Engineer: The site centres on a methionine in a strand of the target, an actinomycete protein with a fluoroacetyl-CoA-specific thioesterase-like domain.

The target sequence is: MTVETGMRGEATLVVTEADTACALGSGDIDVLGTPRLIALCEEATMAALVGSLEANSSSVGMRIRVDHLQPTPVGAQVSAEATLEKIDGRRLTFTVSVSDSGGLVAAGKITRVLIDRDKFMGKCCSTN

The starting minibinder, of 81 residues, is: SARYEFDLDPDLFEPDQPYFYAYLALQFWLALLASGASEETAAEFLRRYRDFIRAYKDAGKLPDLTEAELERFFEEFRRSQ

Backbone model:
Amino acid sequence: MTVETGMRGEATLVVTEADTACALGSGDIDVLGTPRLIALCEEATMAALVGSLEANSSSVGMRIRVDHLQPTPVGAQVSAEATLEKIDGRRLTFTVSVSDSGGLVAAGKITRVLIDRDKFMGKCCSTN
Amino acid sequence: SARYEFDLDPDLFEPDQPYFYAYLALQFWLALLASGASEETAAEFLRRYRDFIRAYKDAGKLPDLTEAELERFFEEFRRSQ
Repeated sequence: MTVETGMRGEATLVVTEADTACALGSGDIDVLGTPRLIALCEEATMAALVGSLEANSSSVGMRIRVDHLQPTPVGAQVSAEATLEKIDGRRLTFTVSVSDSGGLVAAGKITRVLIDRDKFMGKCCSTN
Repeated sequence: SARYEFDLDPDLFEPDQPYFYAYLALQFWLALLASGASEETAAEFLRRYRDFIRAYKDAGKLPDLTEAELERFFEEFRRSQ
């Protein structure tokens, strides 16, 4: 395991109509919907871990606290950045922020939990 | 601005580690937000979900919880709204 605090990841999105609050059913204004913004933050946390996990490990988001501060219109680019701030056993806590050309759009924290990929997939495929 | 909070204490799933069920809760929570659910509705979902999982855990039955039972919980929550 080579996971260390200070690791960083990024994820970028050019907002489309499919990403909007209107298309996602959460509003009637043609701006980036919060569910997609949160997914972008999760993508950034996963990017921070690329190449650092053991082969049979992955991670799952277990705690998300995000303030969505500013709207972003269709056609604009947003970038999420994640920094690994704390490691507590299998719990990895990230600080995340999202920016567009106008500045800060969102900020928060995400905790991911390292998991055994086989155990996760075993439950996924169980039909009992 | 608005604050969005999803919190499933990882200790709720230890030591059994059925983290796939935490993943499904996250997907349902995101779907609630996408459908226009209020922050209060999303928070109520999480409170009920934690209680549901804790009941299985306290009974020693968390390993026996099925995806079908979990989907039924999600459906019942949606109908209660």

How do they meet?

Analyst: All structures and binding effects here are computed, with none measured in a laboratory. The binder's first strand pairs with the target's from M62 to H68. Binder F6, P10, F13, Y19 and A22 gather around M62, while the first helix also reaches target I38 and F120.

Engineer: What does L8P do in the binder's strand?

Analyst: It ranks lower than the start. L8 makes a backbone hydrogen bond with target M62, whereas proline only rests against that residue. Proline has no amide hydrogen to donate, which probably weakens the strand pairing.

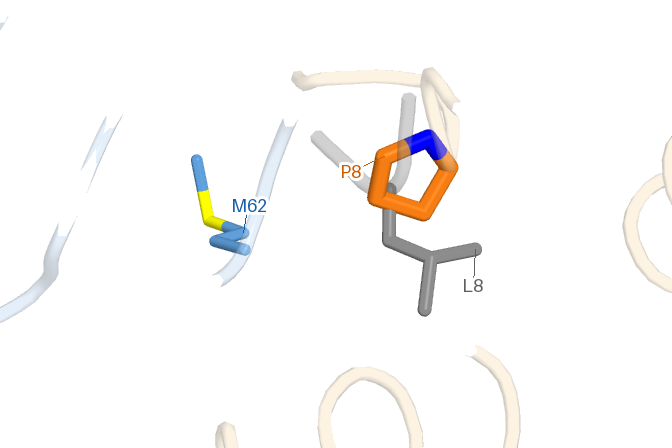
L8P beside target M62, with the old side chain gray, the new one orange and the target blue. In every panel, a dashed line is a polar contact in that particular model; the text counts only contacts that most of the models share.

Engineer: And Y4Q in the strand, with Y19V in the first helix?

Analyst: That mutant is predicted to bind far worse, and its position is uncertain. Originally Y4 lies against target T34 and pairs with V66, while Y19 covers V60, M62, V113 and I115 and hydrogen-bonds to R90. Losing either ring could matter.

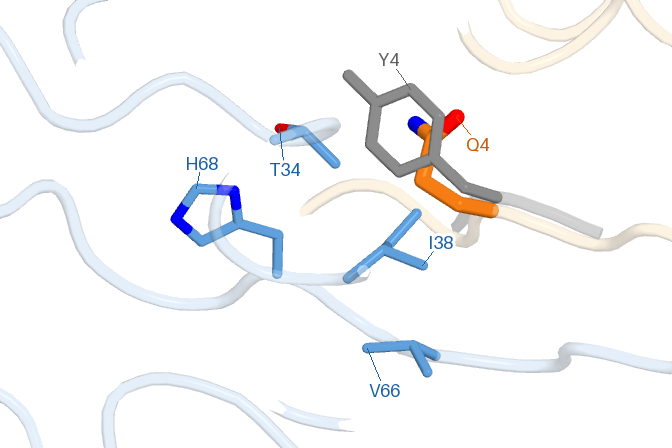
Y4Q with target T34, I38, V66 and H68.

Engineer: How about D7E with S35N?

Analyst: The pair ranks far lower. Glutamate keeps the strand's salt bridge to target R63, and helix position 35 still only grazes L24 and G25. Binder P10 and D11 lose contacts, but the edited sites don't explain the drop.

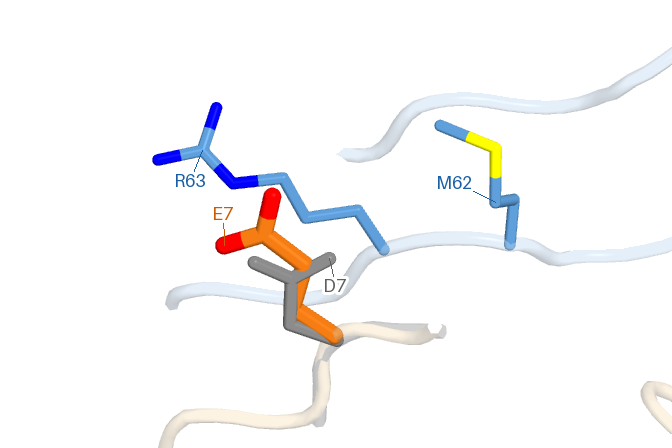
D7E near target M62 and R63.

Engineer: What about Q17E in the loop and L30Y in the helix?

Analyst: They rank about level with the start, which remains the working design. Tyrosine keeps leucine's packing on target P35 and I38, reaches A39 and hydrogen-bonds to E42. Position 17 loses its faint contacts and L8 its backbone bond to M62, so gains and losses may cancel.

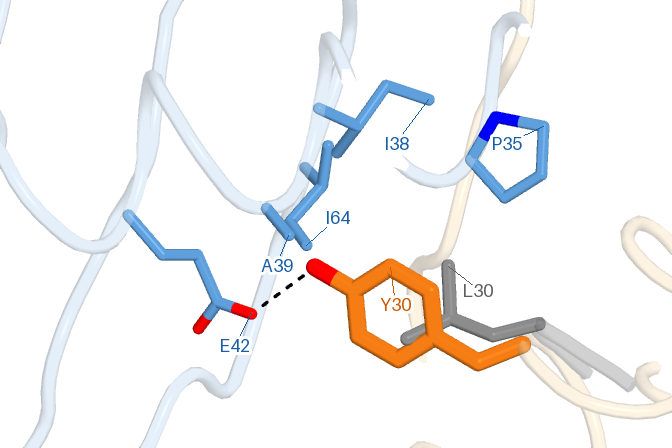
L30Y among target P35, I38, A39, E42 and I64.

Engineer: Take R3M with A34V.

Analyst: Predicted binding is far worse, with no reliable placement. Methionine cannot keep R3's salt bridge to target D67. At the helix end, A34 sits against L24 and bonds to the backbone of G25 and S26, where branched valine may crowd. Either edit could be responsible.

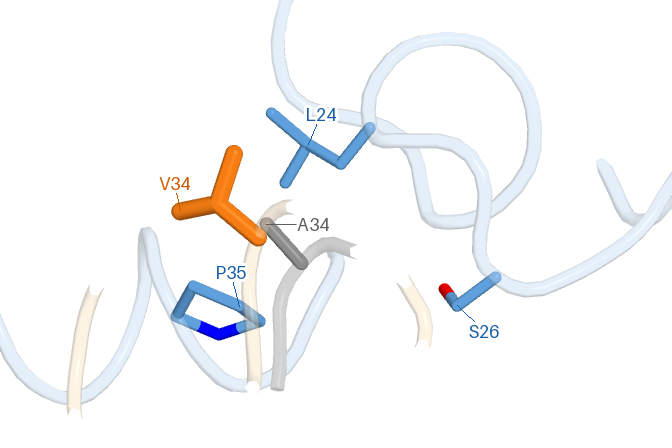
A34V near target L24, S26 and P35.

Engineer: What happens with F6V alone?

Analyst: It ranks far lower, and no dependable complex emerges. F6 pairs with target I64 through its backbone and lays its ring on M62. Valine suits strands, so the likelier problem is its smaller nonpolar surface.

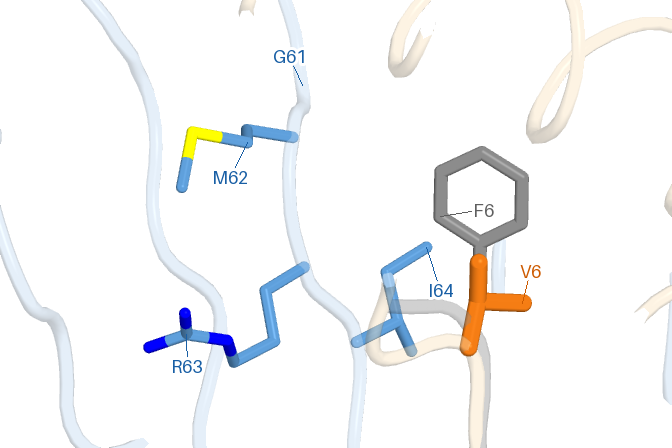
F6V beside target G61, M62, R63 and I64.

Engineer: And L8N with P10A?

Analyst: This mutant is predicted to bind much worse. Asparagine keeps the backbone bond to target M62, but alanine retains little of P10's packing on M62, R91 and V113. The loop's salt bridges to R90 and R91 also vanish. Proline may help shape this loop, though its effect isn't isolated.

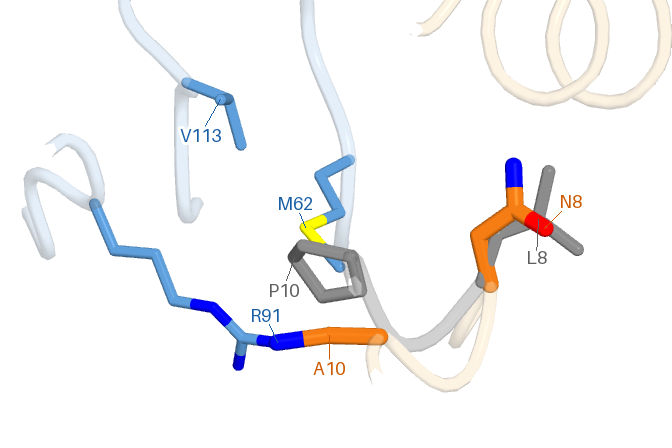
P10A and L8N with target M62, R91 and V113.

Engineer: Further along that loop, what of F13Q with E14M?

Analyst: Together they rank far lower and leave the binder's placement in doubt. F13 covers target M62, and E14 forms a salt bridge with R90. The edits remove both an aromatic ring and a complementary charge, and either loss could hurt.

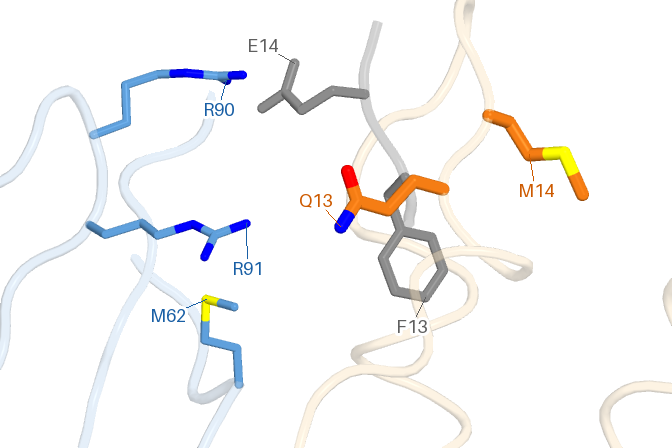
F13Q and E14M near target M62, R90 and R91.

Engineer: Suppose the strand takes F6K and L8K.

Analyst: Binding is predicted to be far worse, with no trustworthy arrangement. The original residues pair with target I64 and M62. Lysines would bring positive charge to nonpolar M62 and near R63, plausibly a poor match on both counts.

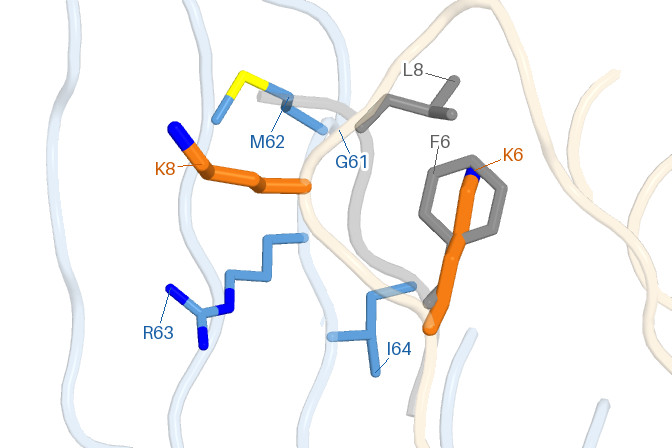
F6K and L8K along target G61, M62, R63 and I64.

Engineer: How do P18K and L26K fare?

Analyst: They rank far lower. In the loop, P18 rests on target K123, while its replacement finds no stable partner. In the helix, K26 keeps leucine's contact with I64 and adds a salt bridge to E42 and a hydrogen bond to G61's backbone. However, binder L8, P10 and F13 lose contacts with M62. Losing proline's rigidity might outweigh the new bonds.

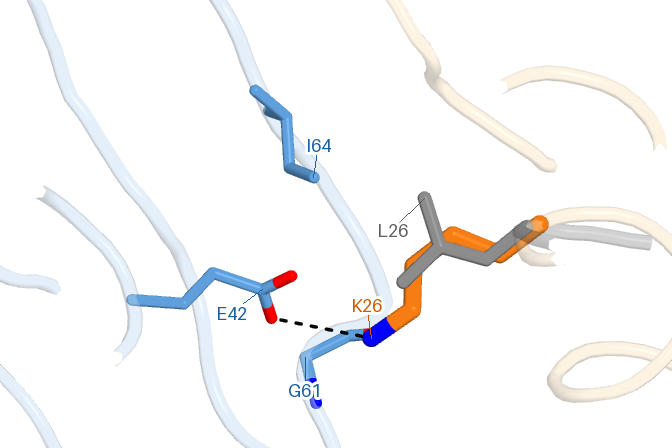
L26K with target E42, G61 and I64.

Engineer: What about A34N with E67W, in the third helix?

Analyst: The mutant is predicted to bind worse. Asparagine touches target P35 but gives up alanine's contacts with L24, G25 and S26, perhaps through lack of room. Position 67 stays peripheral, brushing N128 instead of C124, although a contribution from it can't be excluded.

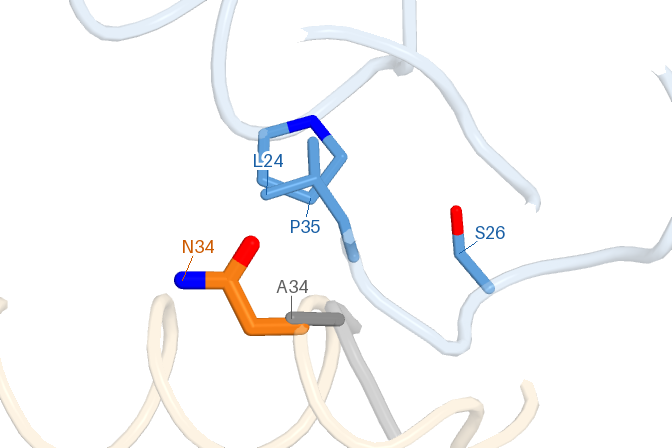
A34N near target L24, S26 and P35.

Engineer: And A2G, at the start of the strand?

Analyst: It ranks lower. The backbone bond to target H68 survives, but binder L8, P10 and D11 lose contacts at the far end. Glycine's flexibility may loosen the strand.

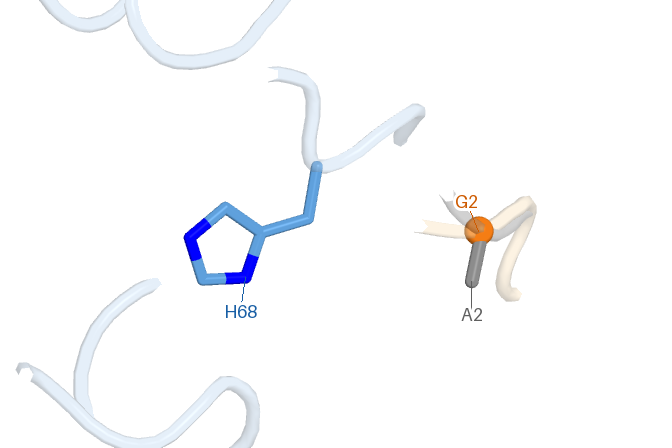
A2G beside target H68.

Engineer: What if A2L comes with W29Y?

Analyst: That combination ranks much lower, without a credible docked structure. A2 pairs with target H68, and W29 in the helix lies on I38. Leucine adds bulk and tyrosine offers a smaller, more polar ring, but their effects can't be separated.

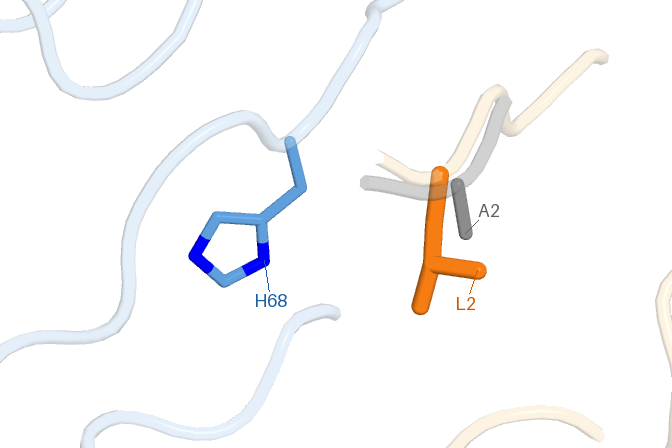
A2L beside target H68.

Engineer: Back in the loop, what does E14W do?

Analyst: It is predicted to bind far worse. The salt bridge to target R90 disappears, and tryptophan finds no lasting contact in exchange. L8's backbone bond to M62 goes too.

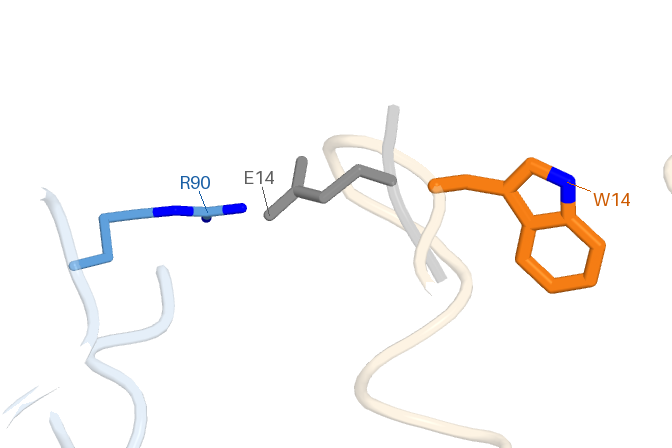
E14W near target R90.

Engineer: And the smaller E14V?

Analyst: Valine also ranks far lower, again losing R90 without gaining a partner. Large and small nonpolar side chains fare alike, which suggests that glutamate's charge is what counts.

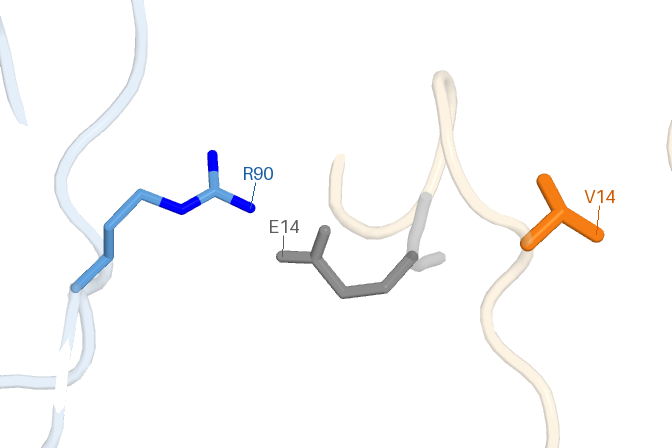
E14V near target R90.

Engineer: How about the loop edits D9T and T66R?

Analyst: Predicted binding is much worse. D9 only skims target M62 and R91, and threonine loses even that. R66 reaches T127, where threonine had no regular partner, but binder L8, P10 and D11 lose contacts. Removing an acid near R91 may contribute, though the cause is unclear.

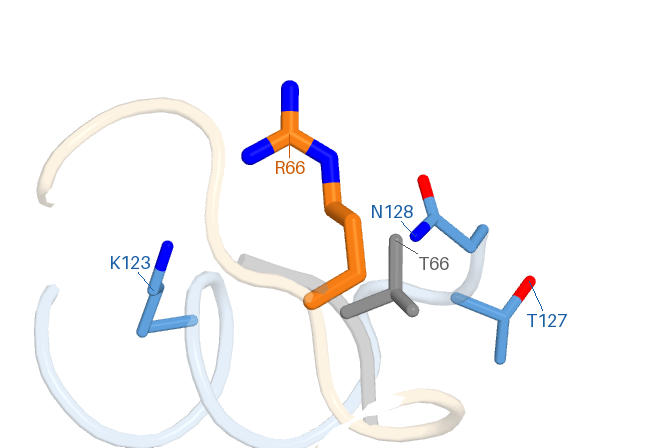
T66R near target K123, T127 and N128.

Engineer: What happens with Q17G and L26K?

Analyst: This mutant ranks higher and becomes the working design, carrying both edits. K26 trades leucine's packing on target I64 for bonds to E42 and G61, despite the like charge of nearby R112. Position 17 still scarcely touches the target, but glycine may let the loop adjust: binder P18 now meets M121, and Y19 bonds to K119's backbone. Since L26K ranks far lower alongside P18K, the accompanying edit evidently matters, and neither edit here earns sole credit.

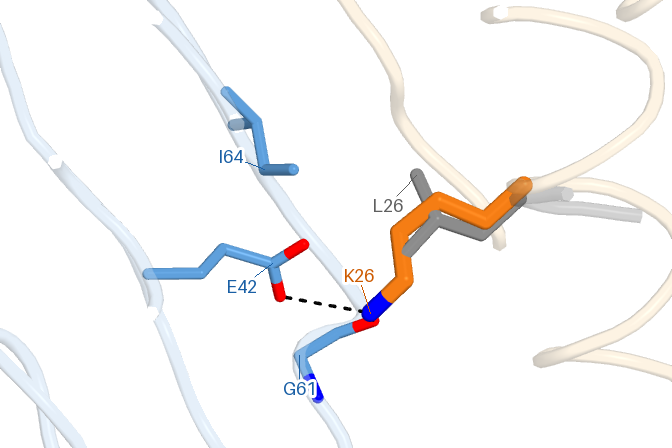
L26K with target E42, G61 and I64.

Engineer: And Y19L on that working design?

Analyst: It is predicted to bind better still and is kept. Tyrosine here touches target M62, I115, K119 and F120, with backbone bonds to the last two. Leucine packs only on F120, while binder D9 gains a salt bridge to R91 and P18 reaches G122. Leucine may fit the rearranged helix start more easily, though the contacts don't fully explain the gain. Smaller is not necessarily enough, as Y19V ranks far lower with Y4Q in the original background.

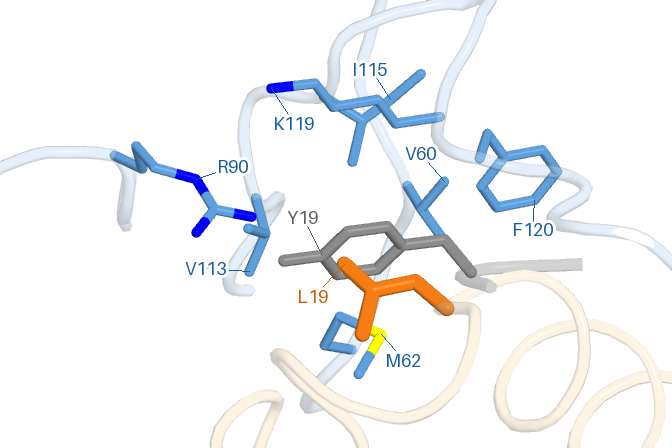
Y19L among target V60, M62, R90, V113, I115, K119 and F120.

Engineer: Which design is best overall?

Analyst: The one carrying Q17G, L26K and Y19L. It ranks far higher than the start, and its modelled interface is confident.

Its sequence is: SARYEFDLDPDLFEPDGPLFYAYLAKQFWLALLASGASEETAAEFLRRYRDFIRAYKDAGKLPDLTEAELERFFEEFRRSQ

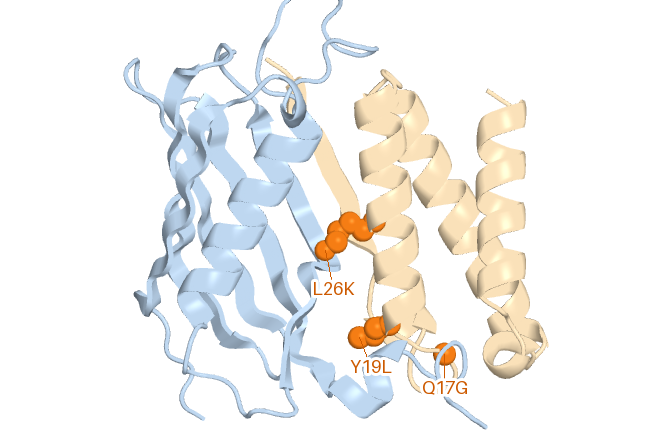
The final complex, with the target pale blue, the binder pale orange and the changed side chains as orange spheres.

Engineer: So what does this target want from a binder?

Analyst: The predictions favor a regular strand paired with target M62 through H68, with alanine at binder position 2, an aromatic ring at 6 and a backbone hydrogen donor at 8. They favor acids facing the target's arginines: D7 for R63, D9 for R91 and, most clearly, E14 for R90. Nonpolar P10 and A22 help cover M62, L19, F20 and Y23 meet F120, and W29 and L30 cover I38. K26 complements E42, at least alongside G17 with P18 retained.

The predictions argue against proline or glycine in the strand, a small residue at 6 and nonpolar residues at 14. On weaker evidence from paired edits, they also disfavor lysines beside M62, extra bulk at 34, and replacing the prolines at 10 and 18.